A phenylalanine on a long helix of Skp, the periplasmic chaperone of Escherichia coli, sat at the centre of this site, where both helices of a 65-residue minibinder met it. Every binding effect below was inferred from computed models of the complex and the scoring of their interfaces, with nothing measured.

Target sequence: ADKIAIVNMGSLFQQVAQKTGVSNTLENEFKGRASELQRMETDLQAKMKKLQSMKAGSDRTKLEKDVMAQRQTFAQKAQAFEQDRARRSNEERGKLVTRIQTAVKSVANSQDIDLVVDANAVAYNSSDVKDITADVLKQVK

Starting binder: SRAERDLRRAIQTLLGSAAELAKEIEDAKSGSPENERRLNRALDKVKKLLLAVTTAALRYFAIPV

Structure prediction before any mutation:
């Protein structure tokens, strides 16, 4: 009969992500952009508050145009922030999954295992089914 | 993720509000008290949407992979 093992992919992902510091790397890349959005929001809030106290006239018209332009810039930068953050997160997640899969293959080969199933997809396994999570974690570079 | 979806939704709501603000700015040029009140309400909506976006962005940038 073919030898089957289980592996906790979620646990591996979490531990490898912690070990590599990938979340801190992404935070550092995007911290400045989030702060910029917050500063832009603060500026816009102040301008809109000023608008609400102004009489109609050329000064108000100029501020209205400024508010509309800054609002558009804010929305564009927020959208770019979200799209870039999502893309970078997906890229790093994919790299981690690939590194884990490579380690799973290596451990399975060394232990003559024919099939490895994610523990979260298993309704039941007996104690005879080996859990290779710890062995895989040691192998992930 | 939930944080990613929250940010995306907040941004889309802000983008969708642009036409309303532009219309109310134009209408308020007539000087009527009613149009001034409508402009103030539109500005209040934008204030809330801006805060929603920054709140979501601050949560999202800090979420672990």
């Amino acid at each position: 009969a073919d030898k089957i093992a289980i592996v906790n992919m979620g646990s591996l992902f979490q531990q490898v992500a912690q070990k590599t510091g990938v979340s801190n790397t992404l935070e550092n890349e995007f911290k400045g952009r989030a702060s910029e959005l917050q500063r832009m929001e603060t500026d816009l809030q102040a301008k809109m508050k000023k608008l609400q106290s102004m009489k109609a006239g050329s000064d108000r018209t100029k501020l209205e145009k400024d508010v509309m332009a800054q609002r558009q810039t804010f929305a564009q930068k927020a959208q770019a922030f979200e799209q870039d953050r999502a893309r970078r997160s997906n890229e790093e997640r994919g790299k981690l999954v690939t590194r884990i899969q490579t380690a799973v293959k290596s451990v399975a080969n060394s232990q003559d295992i024919d099939l490895v199933v994610d523990a979260n997809a298993v309704a039941y396994n007996s104690s005879d089914v080996k859990d290779i999570t710890a062995d895989v974690l040691k192998q992930v570079k | 993720s939930r944080a990613e979806r929250d940010l995306r939704r907040a941004i889309q709501t802000l983008l969708g509000s642009a036409a309303e603000l532009a219309k109310e700015i134009e209408d308020a040029k007539s000087g009527s008290p009613e149009n001034e009140r409508r402009l103030n309400r539109a500005l209040d909506k934008v204030k809330k949407l801006l805060l929603a976006v920054t709140t979501a962005a601050l949560r999202y940038f800090a979420i672990p992979v």

That residue was Skp F74, covered by binder L14 from helix 1 and by L50, V53 and T54 from helix 2. A short terminal loop on the binder reached Skp S23 and R93. Each design was built from the best one so far, the incumbent, and compared with it.

## Design 1: E36W

E36W, early in binder helix 2, ranked far worse than the start. The glutamate had formed a salt bridge with Skp R60, whereas the tryptophan variant could not be placed reliably. A bulky neutral ring may have suited this charged spot poorly, but so uncertain a model could not establish the cause.

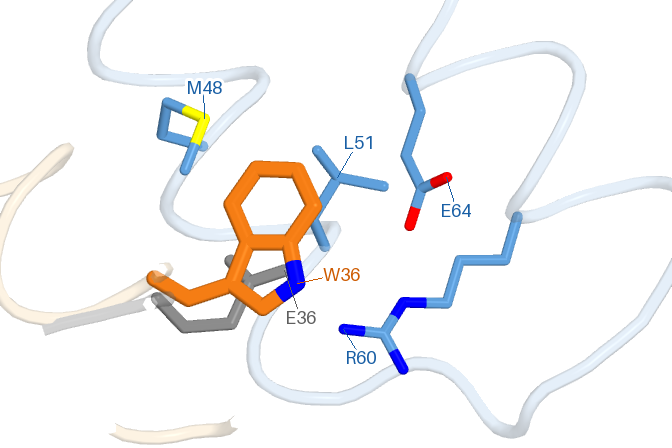
E36W near Skp M48, L51, R60 and E64, with the old binder overlaid on the new pose, the old side chain gray, the new one orange and target residues blue. Dashes in these pictures mark polar contacts in a single prediction; the text follows the consensus of the predictions, so the two can differ.

## Design 2: E36V+K47M+Y60F

With E36V+K47M+Y60F, all in helix 2, the modelled interface deteriorated sharply, and the start was kept. Besides the E36 salt bridge, the binder had offered hydrogen bonds from K47 to Skp Q52 and from Y60 to the backbone of Skp A86. Each mutation removed a polar group, but no trustworthy arrangement emerged and none could be blamed individually.

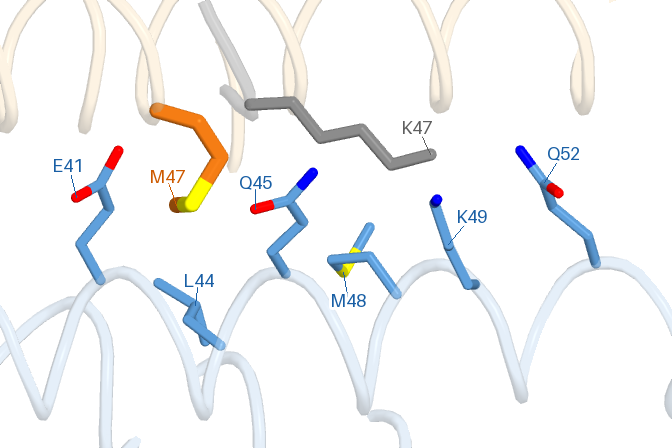
Binder K47M among Skp E41, L44, Q45, M48, K49 and Q52.

## Design 3: R8S+L21E+A22I

The helix 1 combination R8S+L21E+A22I was predicted to be strongly deleterious and was dropped. Binder R8 had paired with Skp E82, while L21 and A22 had only grazed Skp R71 and M68, respectively. The new complex was too uncertain to interpret, although a carboxylate beside a bulkier, branched neighbour might have disturbed how the helix lay.

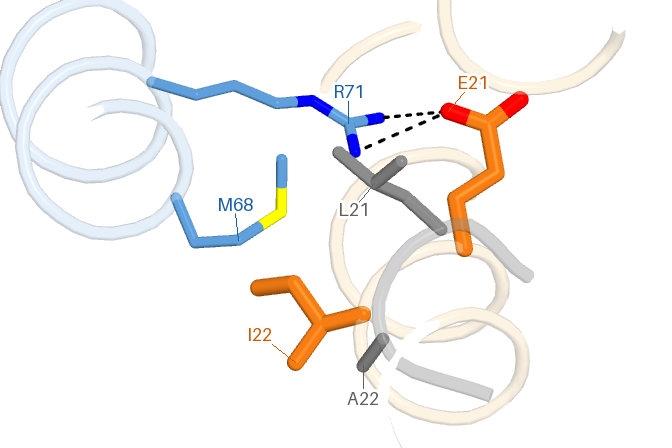
Binder L21E and A22I with Skp M68 and R71.

## Design 4: L21F+A28G+K47M

Predicted affinity rose with L21F+A28G+K47M, which became the incumbent. In helix 1, F21 packed against Skp V67, M68 and R71, where leucine had hardly reached the target, and G28 gained a backbone hydrogen bond to Skp R60.

In helix 2, M47 gave up lysine's hydrogen bond to Skp Q52, kept the contacts with Q45 and M48, and added packing against K49. Methionine plausibly suited that spot because it could lie along a target lysine without charge repulsion. Its share of the gain was not isolated.

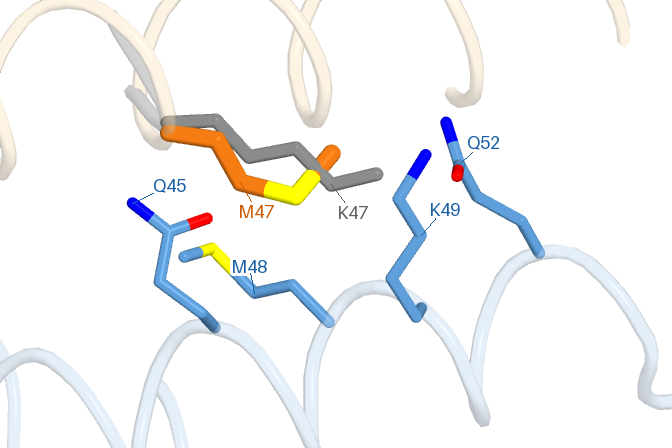
Binder K47M beside Skp Q45, M48, K49 and Q52.

## Design 5: S17R+G28W+E36G

S17R+G28W+E36G, spread over both helices, had a large negative predicted effect and was discarded. In the incumbent, S17 had hydrogen-bonded to Skp R71, and both G28 and E36 had engaged Skp R60. The variant found no dependable binding position. An arginine facing another arginine, a large ring replacing glycine and a new glycine loosening helix 2 were all possible causes.

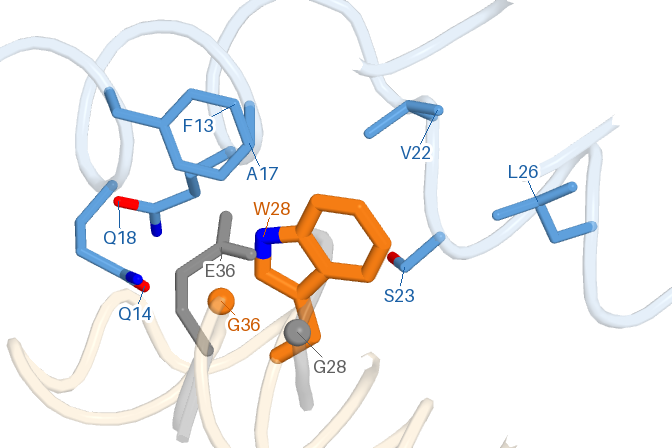
G28W and E36G near Skp F13, Q18, V22, S23 and L26, with the old binder superimposed on the new pose.

## Design 6: I63S

I63S, in the terminal loop, ranked worse, leaving design 4 in place. Binder I63 had made a backbone hydrogen bond to Skp R85, which serine only brushed. Far from the loop, binder F21 lost its packing against Skp M68 and G28 lost its bond to Skp R60. Despite some new packing elsewhere, this suggested an unfavourable shift in how the whole binder sat.

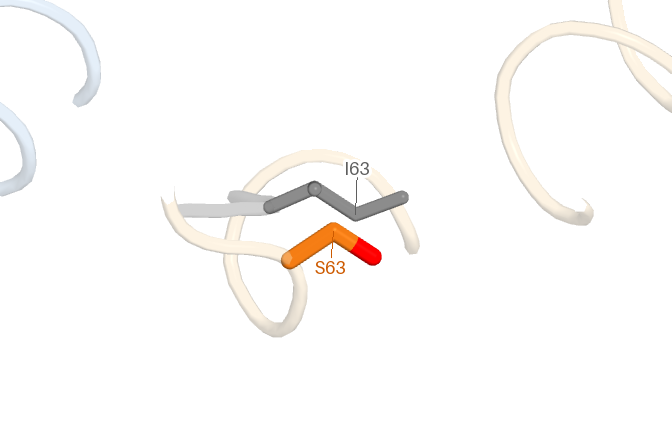
Binder I63S, with no target residue near enough to be drawn.

## Design 7: F61L

F61L, at the end of helix 2, improved the modelled interface and was carried forward. Phenylalanine had touched Skp E27, F30, K31, A34 and F81, with a backbone hydrogen bond to R85. Leucine retained only the packing against E27, F30 and K31, and binder V65 lost contact with Skp F13. The smaller side chain may have fitted more comfortably, but the contacts alone did not explain the gain.

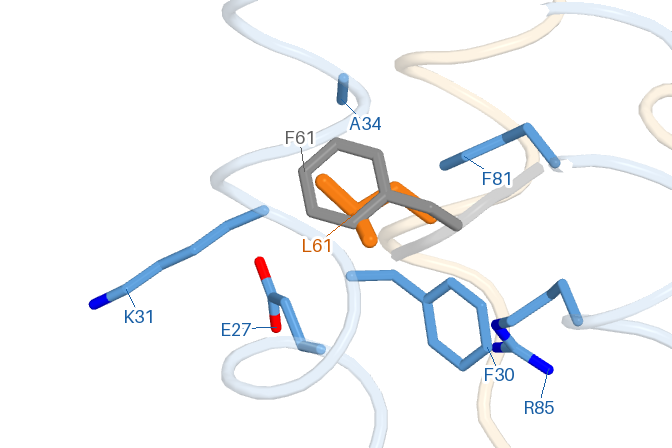
Binder F61L with Skp E27, F30, K31, A34, F81 and R85.

## Design 8: L58T+Y60E+I63Q

Predicted affinity fell steeply with L58T+Y60E+I63Q, so design 7 stayed. Late in helix 2, L58 had rested against Skp Q38 and Y60 against E82 and R85, while loop residue I63 had a backbone bond to R85. The variant bound in a different pose: T58 hydrogen-bonded to Skp S23, E60 formed a salt bridge with R85, and Q63 grazed R93. The new polar pairings apparently could not replace the packing of the original side chains.

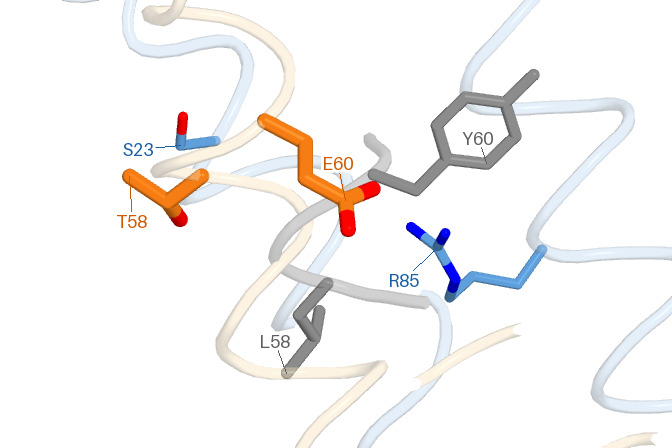
Y60E and L58T near Skp S23 and R85, with the old binder laid over the new pose.

## Design 9: F21L+G28A+L51K+I63S

F21L+G28A+L51K+I63S ranked slightly better and took over as the incumbent. The first two mutations restored the starting residues in helix 1, leaving L21 against Skp M68 alone and removing the backbone bond to Skp R60. In helix 2, binder L51 had scarcely reached Skp E41, whereas K51 packed against it and formed a salt bridge.

That charge pairing was a plausible source of the small gain, though it was never tested alone. Binder S63 kept the backbone bond to Skp R85 this time, unlike in design 6, so its effect seemed to depend on the surrounding sequence.

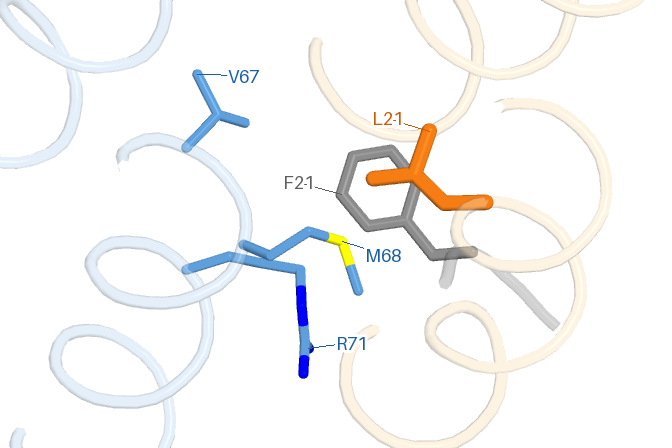
Binder F21L beside Skp V67, M68 and R71.

## Design 10: A57Y

The predicted effect of A57Y in helix 2 was negative, and alanine was retained. Its methyl group had sat against Skp F81. Tyrosine also reached Skp A34, L37 and A78 and hydrogen-bonded to the backbone of R33. However, binder K51, T54 and L58 lost their packing against Skp E41, F74 and Q38, respectively. The ring probably made its own contacts by wedging the neighbouring helical turns away.

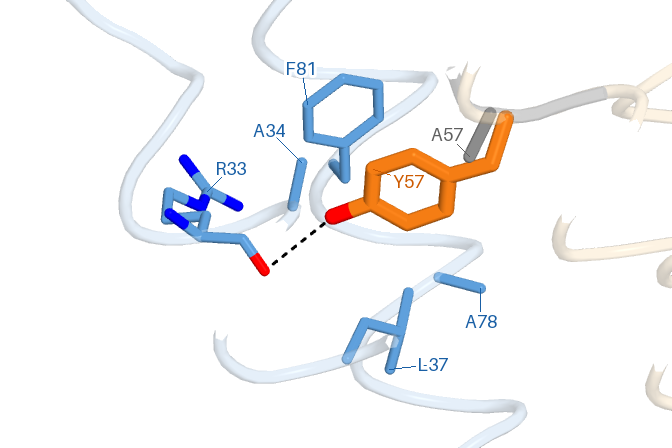
Binder A57Y among Skp R33, A34, L37, A78 and F81.

## Design 11: V46Q

V46Q, midway along helix 2, was predicted to be neutral and was not adopted. Glutamine preserved valine's packing against Skp M48 and R71 and added a hydrogen bond to R71. Other contacts shifted, including the loss of a backbone bond between binder Y60 and Skp R85. The new bond may merely have repaid the cost of taking an amide out of water.

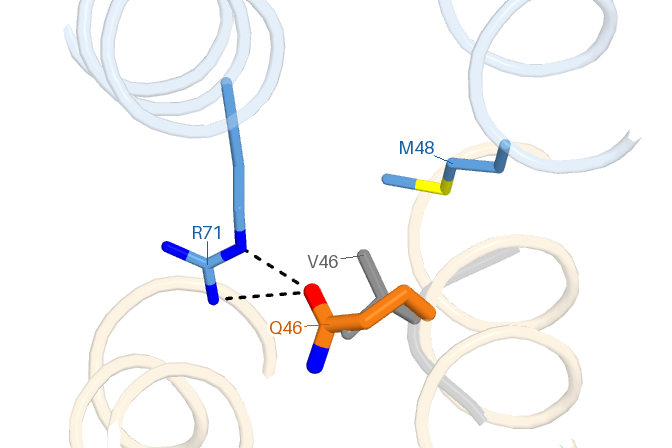
Binder V46Q with Skp M48 and R71.

## Design 12: M47S

M47S in helix 2 left predicted affinity about level, and the incumbent stood. Methionine's packing against Skp Q45, M48 and K49 gave way to a serine hydrogen bond with Q45, while the backbone bond to that residue persisted. A small polar contact could apparently stand in for broader packing here.

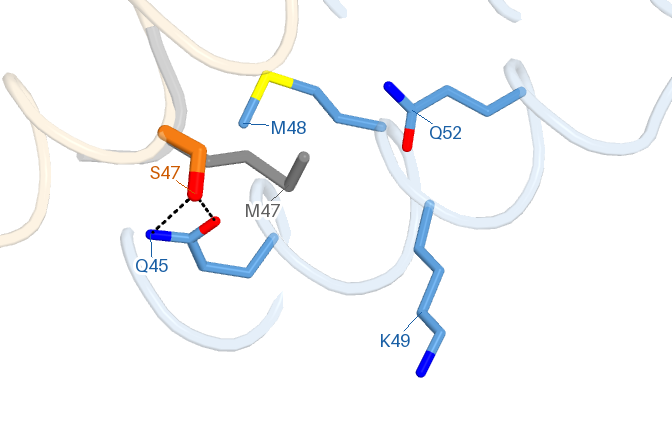
Binder M47S near Skp Q45, M48, K49 and Q52.

## Design 13: R8K

With R8K in helix 1, the ranking hardly moved, so arginine stayed. Its salt bridge to Skp E82 became a simple packing contact with lysine. That particular bridge therefore looked dispensable, at least while a positive charge remained nearby.

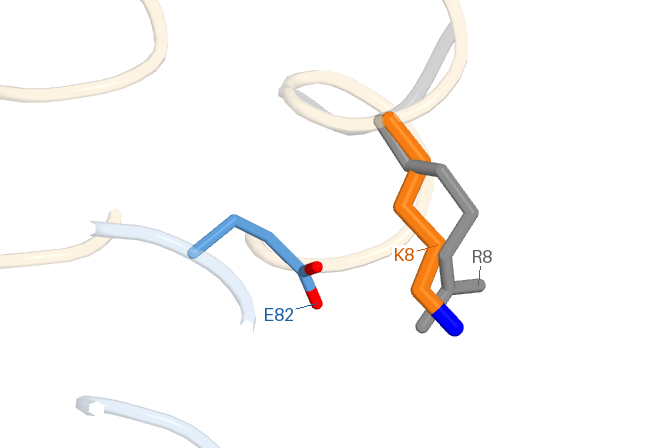
Binder R8K next to Skp E82.

## Design 14: A18E+E36V+M47I+Y60F

A18E+E36V+M47I+Y60F had no clear predicted effect and was not carried forward. In helix 1, E18 formed a salt bridge with Skp R71, which alanine had only skimmed. In helix 2, V36 lost the bridge to Skp R60, I47 packed against the same residues as methionine, and F60 traded a hydrogen bond to Skp A86 for packing. Binder D44 also gained a bridge to Skp K49, while T54 lost its hydrogen bond to Skp E41.

Gains and losses may have cancelled. E36V and Y60F had both appeared in design 2, so the predictions tolerated them in one combination but not in another.

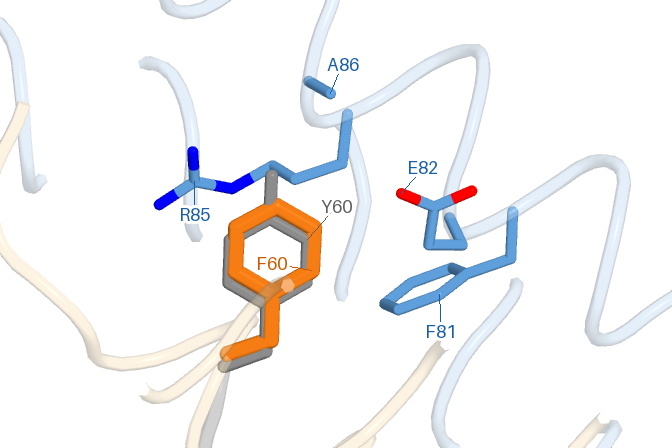
Binder Y60F with Skp F81, E82, R85 and A86.

## Design 15: M47K+A57Q+P64N

The modelled interface deteriorated with M47K+A57Q+P64N, and the incumbent remained. In helix 2, K47 regained the hydrogen bond to Skp Q52 but stopped packing against K49, and Q57 extended beyond Skp F81 to A34 and L37. Loop position 64 stayed at the fringe of Skp S23. As with A57Y, binder K51 lost its packing against Skp E41, hinting at crowding from position 57, although the mutations were not separated.

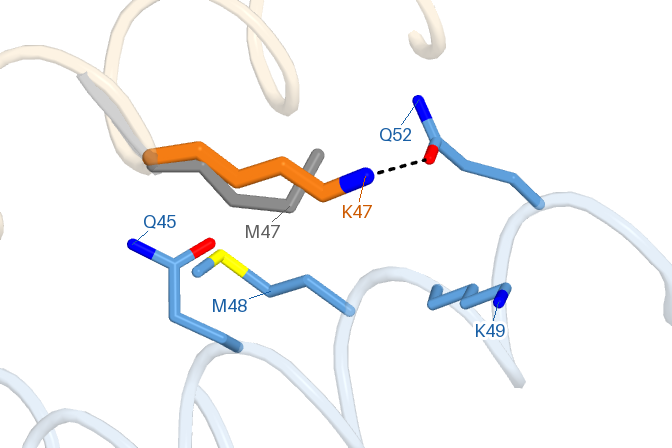
Binder M47K beside Skp Q45, M48, K49 and Q52.

## What the predictions favoured

Design 9 was the best overall. It differed from the start by K47M+L51K+F61L+I63S, ranked far better than it, and had a confidently predicted interface.

Final binder: SRAERDLRRAIQTLLGSAAELAKEIEDAKSGSPENERRLNRALDKVMKLLKAVTTAALRYLASPV

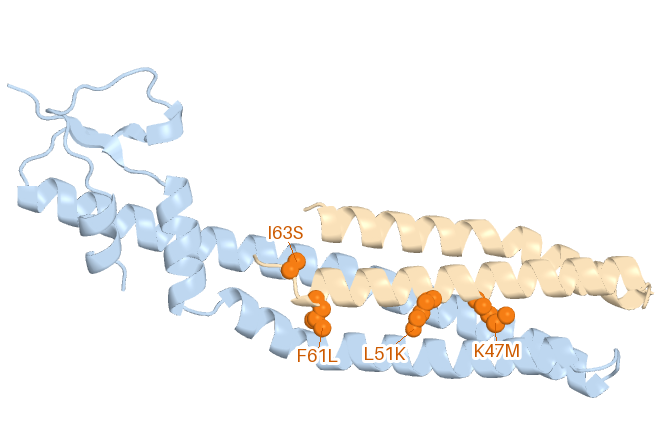
The final complex, with Skp pale blue, the binder pale orange and side chains that differ from the start as orange spheres.

The predictions favoured a largely aliphatic face laid along Skp's helices. Binder L7, I11, L14 and L15 covered the stretch from Skp F74 to E82, and L21 and I25 met Skp M68. From helix 2, L43, V46, M47 and L50 surrounded Skp M48, while L50, V53 and T54 lay against F74. Most of this core was never mutated, so its importance was inferred from the models.

Around it, the best design paired binder R8, E36 and K51 with the opposite charges of Skp E82, R60 and E41, although the first two bridges were not always needed. It also held the loop through backbone bonds from S63 and V65 to Skp R85 and S23. Binder positions 46 and 47 accepted either nonpolar or uncharged polar side chains.

Near the end of helix 2, the predictions favoured alanine at 57, an aromatic ring at 60 and leucine over phenylalanine at 61. They argued against enlarging position 57, placing tryptophan at 36, or making 58, 60 and 63 more polar together.